Nanobody swaps against the anti-sigma F factor antagonist

Target, the anti-sigma F factor antagonist from Bacillota: MLLETEKVDNSLIVKIKGELDLLTAETFRNLVERAITAEKAQHLILDLEHVDFIDSSGLGVILGRYRRIREQGGNMAIVGVKPHVKRVLELAGILGIVKVYHQTEQALQEVN

Starting nanobody, numbered sequentially along the chain: QVQLQESGGGLEQPGGSLRLSCATSGVGFTFRIMGWYRQAPGKQRELVATFLSGDLTIYADFVEGRFTISRDNAKNTVYLQMNGLRPEDTAVYYCHAYAAPRGSREAGDYWGQGTQVTVSS

The predicted pose of the binder on its target:
């Protein structure tokens, strides 16, 4: 799993390459939390364009990041989901609470 | 393979309670998502609640805190406690699992046969 971060205004953009699963979920959580804290970000955008697989552990950490952001009054969005990953997010109910956009620019506008 | 069997539906009065159960079996399967859906006559099936790993749950907005999804791993059973029932909750309730054979990334959807919940008007 590779993770790249970029802060734009008050939003942290996290680009994930690889898988969000039992093996990677805790590393993802720790790295994102460190980045939010270090950059003092209010909002979170997850770029899943290069994510091919998510299991229940991956779904859990996505929800955990959502709750963490909402507790500080921020918003969360997802961009770039592949069709099979989007279906998994839909089945989990995540699409009912986190909006998905095609491009980062749109997500940046919507979380503010 | 994966089998889901619902029980606990029935007729109830407004404000009443029901507890739905979903017995699961699937030797050699990993269950990634478990959930409850419902379908009223003439409407599309809609999510009620999901159970993710750990203690994580997601509820549809219309639940408004009235329902609770839970799991007993020792009994391989998922529950939906339904309180404050309303006539609008009248529907067939389906248990759902998104599961894959152990070691496989290819998961499928599995549905129970449904259990009828009827709340009198």
């Amino acid at each position: 799993m590779l993770l790249e971060t970029e802060k734009v205004d008050n939003s942290l953009i996290v680009k994930i390459k690889g898988e969000l699963d039992l093996l990677t979920a805790e590393t993802f959580r720790n790295l994102v939390e460190r980045a939010i804290t270090a950059e003092k970000a209010q909002h979170l955008i997850l770029d899943l364009e290069h994510v091919d697989f998510i299991d229940s552990s991956g779904l859990g950490v996505i929800l955990g990041r959502y709750r963490r952001i909402r507790e500080q009054g921020g918003n969360m969005a997802i961009v770039g989901v592949k069709p099979h990953v989007k279906r998994v997010l839909e089945l989990a109910g995540i699409l009912g609470i986190v909006k998905v956009y095609h491009q980062t620019e749109q997500a940046l506008q919507e979380v503010n | 393979q994966v089998q889901l069997q619902e029980s606990g539906g029935g007729l109830e009065q407004p404000g009443g309670s029901l507890r739905l159960s979903c017995a699961t079996s699937g030797v050699g399967f990993t269950f990634r998502i478990m959930g409850w859906y419902r379908q009223a006559p003439g409407k599309q099936r809609e999510l009620v609640a999901t159970f993710l790993s750990g203690d994580l749950t997601i509820y549809a907005d219309f639940v408004e805190g009235r329902f609770t999804i839970s799991r007993d791993n020792a009994k391989n059973t998922v529950y939906l406690q339904m309180n404050g029932l309303r006539p609008e909750d009248t529907a067939v309730y389906y248990c759902h699992a998104y599961a894959a054979p152990r070691g496989s990334r290819e998961a499928g959807d599995y549905w129970g046969q449904g259990t009828q919940v009827t709340v009198s008007s």

Every verdict on binding comes from a predicted interface score, and the structures too are computed, not measured.

1. L56→G in the binder's CDR2 raises predicted affinity greatly, and this candidate becomes the reference. Leucine rests against target G60 and L63, whereas glycine only grazes L63, and binder I58 now reaches target I97. Removing the side chain may let the loop settle more comfortably against the target helix.

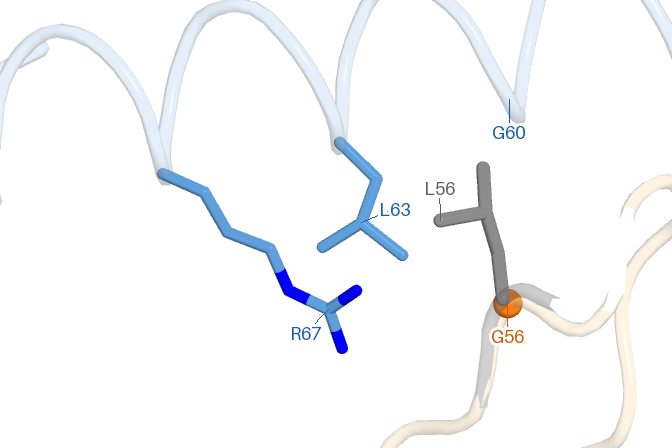
L56→G beside target G60, L63 and R67, with the old side chain gray, the new one orange and target residues blue. The close-ups each come from a single predicted structure, whose polar contacts are dashed; the description keeps to bonds found in a majority of the models.

2. R32→Q in CDR1 with I58→V in CDR2 is inferior to the reference by the score. Binder position 32 moves from target F53 to D55 and S56, while the shorter valine keeps target L63 and G93 but loses I94 and I97. Binder S53 lets go of target S56, and binder R102 replaces R105 in pairing with target E19, also bridging to D21. Reduced hydrophobic contact may be the cost, but neither swap is isolated.

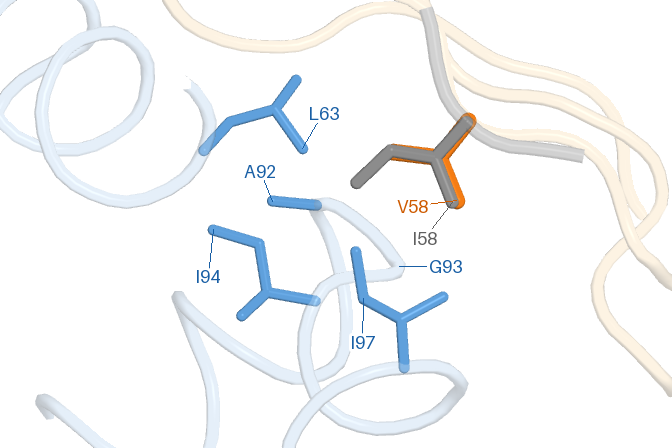
I58→V with target L63, G93, I94 and I97.

3. R32→L with R105→T in CDR3 is predicted to be very harmful. Leucine trades target F53 for D55, S56, L59 and V88. Threonine keeps neither the arginine's salt bridge to target E19 nor its contact with F53, and binder I58 loses target I97. Binder R102 takes over E19 and F53, so the loss of R105 is an incomplete explanation.

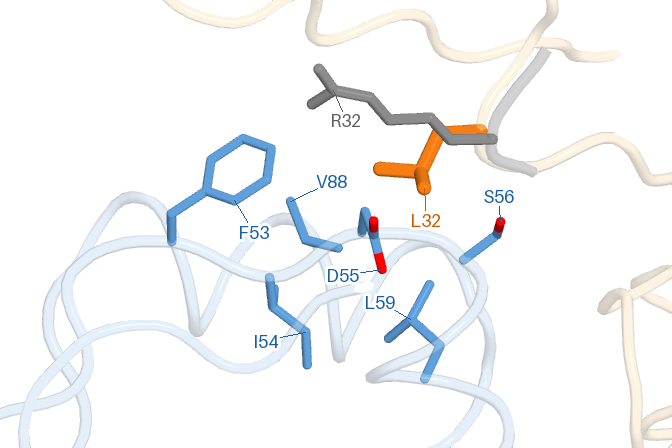
R32→L with target F53, D55, S56, L59 and V88.

4. With T50→I and S53→Y, both in CDR2, predicted affinity decreases sharply. The original threonine and serine hydrogen-bond to the backbone of target A92 and S56, respectively. Both bonds vanish and the binder docks differently, with I50 just brushing target I97 and Y53 finding no stable partner. Larger side chains may not fit at one or both sites.

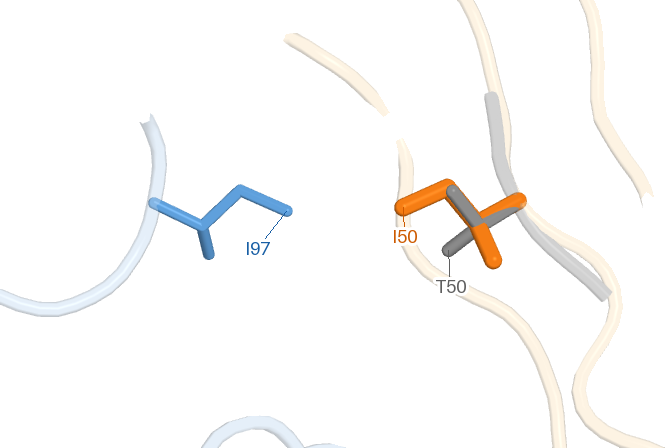
T50→I near target I97, with the old binder overlaid on the new pose.

5. R32→K with T57→D in CDR2 is predicted to be harmful. Lysine retains target F53 and adds a backbone hydrogen bond to target S56, but binder position 57 loses its backbone bond to target R67. The aspartate forms no salt bridge in return, despite the complementary charge. Binder I33 and L52 also shift partners and S53 loses its hydrogen bond, so blame is hard to assign.

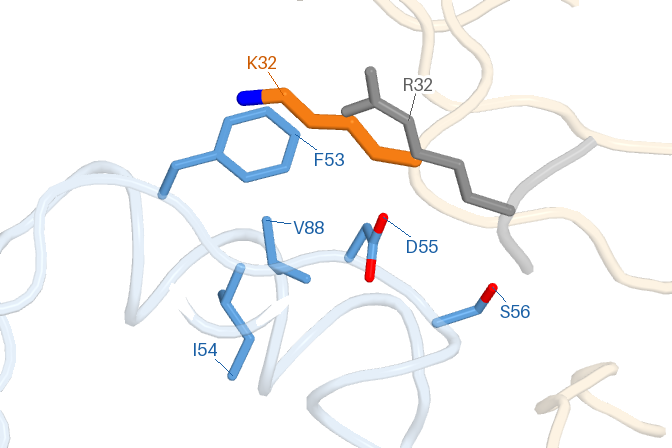
R32→K with target F53, D55 and S56.

6. G56→D is far inferior by the score. Glycine only skims target L63, and with aspartate the binder cannot be placed reliably, leaving no new contacts to interpret. The loop may depend on glycine's small size or backbone freedom.

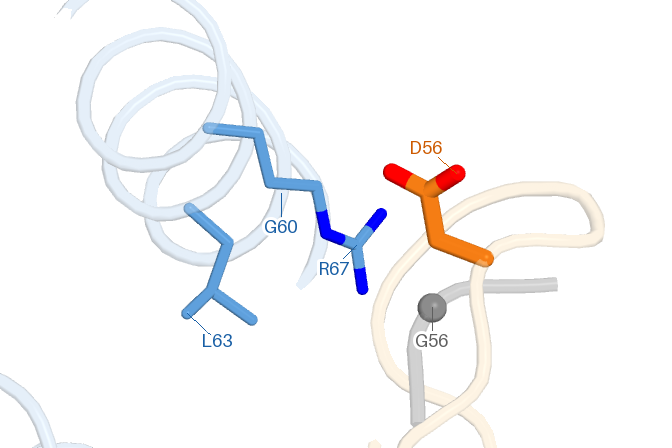
G56→D with target G60, L63 and R67.

7. Combining R32→Q, L52→I and I58→V increases predicted affinity, and all three enter the reference. Binder Q32 and V58 make the same contacts as in candidate 2, which differs only at CDR2 position 52, so L52→I accounts for the turnaround. Isoleucine keeps target L59 and A92 and adds S56, suggesting that its branching fits this surface better. Binder A100 and R102 also meet target F53, although binder S53 loses its hydrogen bond and R105 its salt bridge.

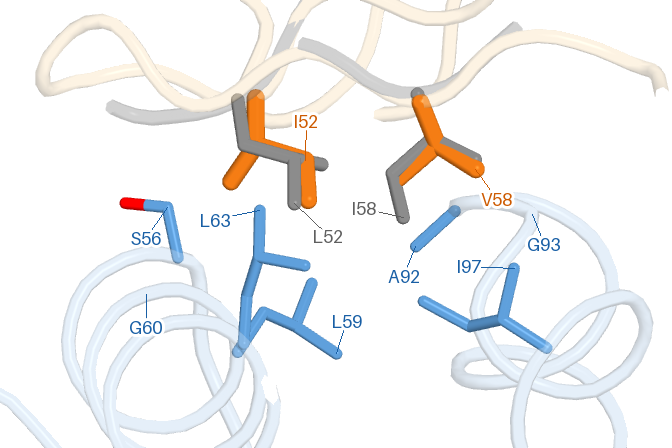
I58→V and L52→I with target S56, L59, L63, A92 and G93.

8. V58→A, together with P101→A and R102→K in CDR3, lowers predicted affinity steeply. In the reference, valine lies against target L63 and G93, proline grazes target F53, and arginine both contacts F53 and pairs with target E19. The candidate has no dependable docking. Lost hydrophobic bulk, a looser loop or the missing guanidinium group could each contribute.

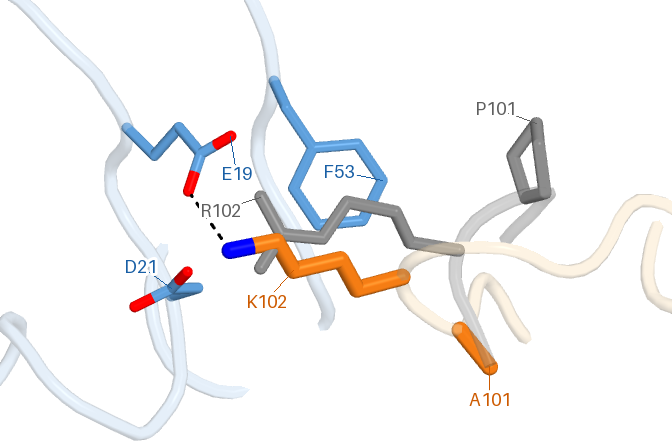
R102→K and P101→A with target E19, D21 and F53.

9. M34→V in CDR1 is predicted to be harmful. Neither residue touches the target consistently, yet binder A100 loses target F53. Direct contacts do not explain the result, which may reflect altered packing within the nanobody.

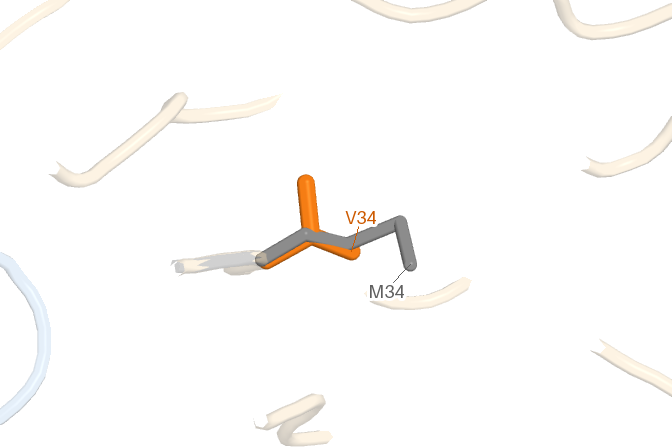
M34→V, with no target residue close enough to be drawn.

10. The reversion Q32→R is far inferior to the reference by the score. Glutamine sits against target D55 and S56, while arginine leaves the binding arrangement uncertain. Earlier designs accommodate arginine here, so its effect appears to depend on the residues at binder positions 52 and 58.

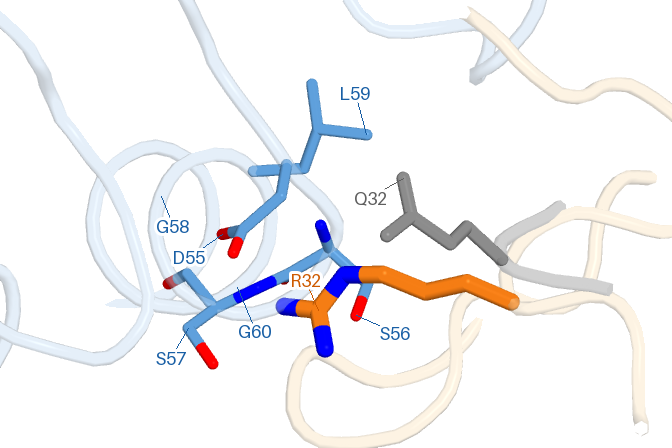
Q32→R overlaid on the earlier design's pose, near target D55, S56 and L59.

11. After S53→G, predicted affinity decreases. Serine has only marginal contact with target S56, and glycine forms a backbone hydrogen bond to it. However, binder I52 shifts from target S56 toward L63 and I94, and binder A100 leaves target F53. This rearrangement, or added flexibility, may outweigh the new bond.

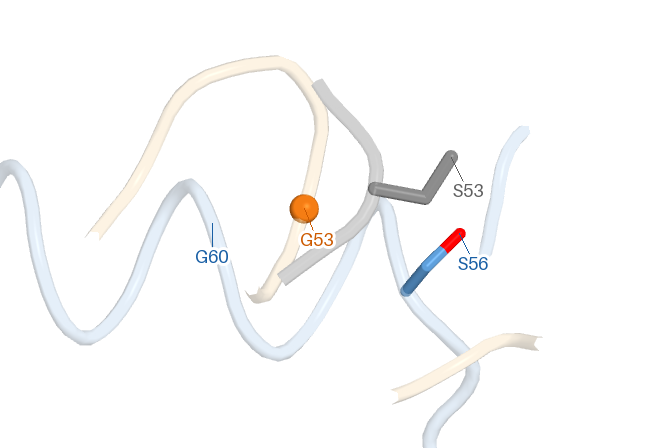
S53→G with target S56 and G60.

12. Y98→F in CDR3 is predicted to be strongly harmful. Both rings lie on target V88 and L91, but binder Q32 loses target D55 and binder A100 loses target F53. The local contacts do not explain so large a drop. Perhaps the tyrosine hydroxyl helps position the binder's loops.

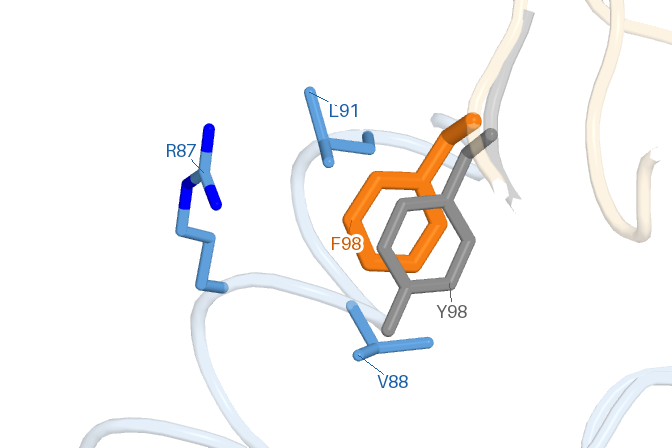
Y98→F with target R87, V88 and L91.

13. G56→R brings a large decrease in predicted affinity. Glycine's light touch on target L63 gives way to a complex that cannot be modelled confidently. Hydrophobic, acidic and basic residues have now all fared much worse than glycine here, which points to size or backbone geometry more than charge.

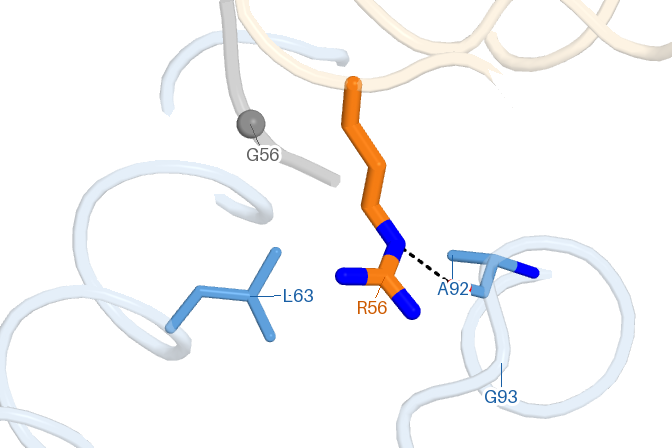
G56→R with target L63, A92 and G93.

14. The candidate carrying Y98→A and R102→D is much inferior by the score. Alanine removes the ring that covers target V88 and L91, and aspartate puts a negative charge where arginine pairs with target E19. Either could be costly, but no trustworthy arrangement emerges and their effects cannot be separated.

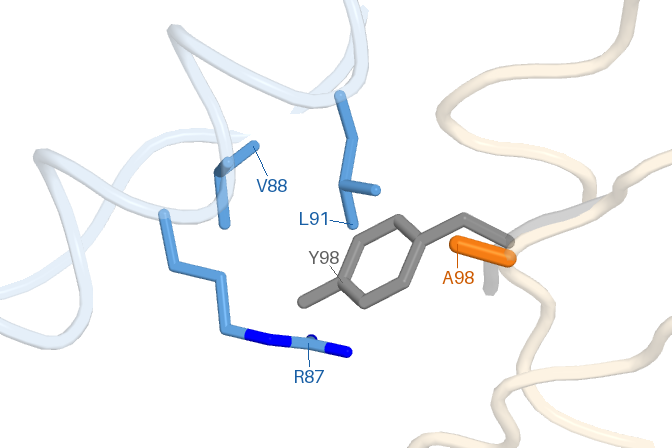
Y98→A overlaid on the earlier design's pose, near target R87, V88 and L91.

15. I33→V in CDR1 with T50→S is predicted to be very harmful. Isoleucine spans target L59, L91 and A92, whereas valine reaches only A92. Serine preserves threonine's contact and hydrogen bond with target A92, while binder A100 loses target F53. The lost leucine contacts make I33→V the likelier cause, though it is not tested alone.

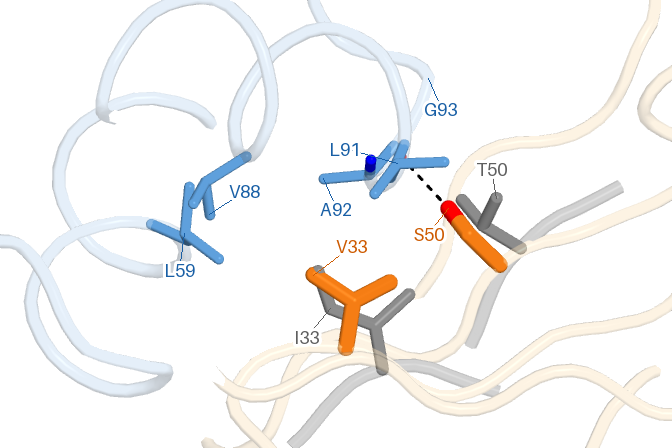
I33→V and T50→S with target L59, L91 and A92.

16. F29→Y in CDR1 with I52→F is superior by the score, and both swaps are kept. Binder position 29 has no lasting target contact either way. F52 retains target L59 and A92 and exchanges S56 for G60 and L63. The backbone of binder D55 gains a hydrogen bond to target R67, and binder R105 regains target E19 and F53 as binder A100 and R102 leave F53. Broader coverage of the helix by the ring plausibly explains the gain, but a contribution from Y29 cannot be excluded.

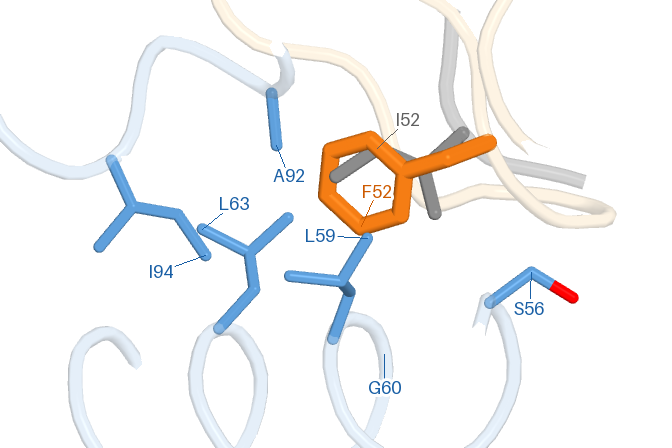
I52→F with target S56, L59, G60, L63 and A92.

Candidate 16 is the best overall and far superior to the start by the score. It carries F29→Y, R32→Q, L52→F, L56→G and I58→V, and its interface is predicted with confidence.

Final sequence: QVQLQESGGGLEQPGGSLRLSCATSGVGYTFQIMGWYRQAPGKQRELVATFFSGDGTVYADFVEGRFTISRDNAKNTVYLQMNGLRPEDTAVYYCHAYAAPRGSREAGDYWGQGTQVTVSS

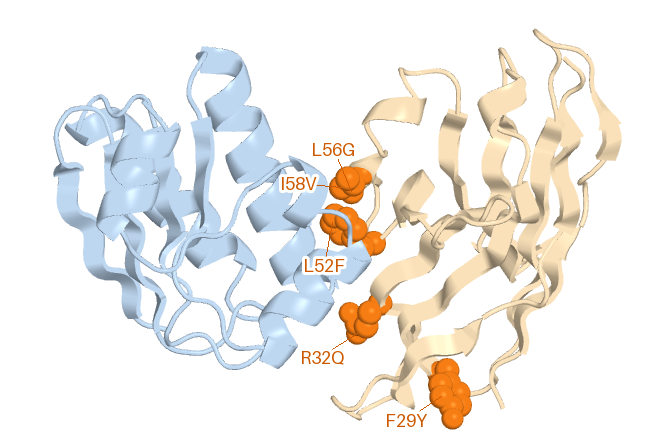
The whole final complex, with the target pale blue, the binder pale orange and side chains that differ from the start as orange spheres.

The predictions favor a binder that covers the target's hydrophobic helical surface at L59, L63, V88, L91 and A92. Binder I33, F52, V58, H96 and Y98 do this, with a bulky hydrophobic residue suiting position 52 and tyrosine preferred to phenylalanine at 98. Polar contacts surround that patch. Binder Q32 and T50 hydrogen-bond to the backbone of target S56 and A92, the backbone of binder D55 and T57 holds target R67, and binder R105 and D109 form salt bridges with target E19 and R87.

The predictions also favor keeping glycine at binder position 56, methionine at 34 and serine at 53, although these touch the target little. They argue against restoring arginine at 32 alongside I52 and V58. Less certainly, since the swaps come in combinations, they disfavor shrinking I33, placing alanine at 58 or 98, adding bulk at 50 and 53, and replacing the CDR3 arginines.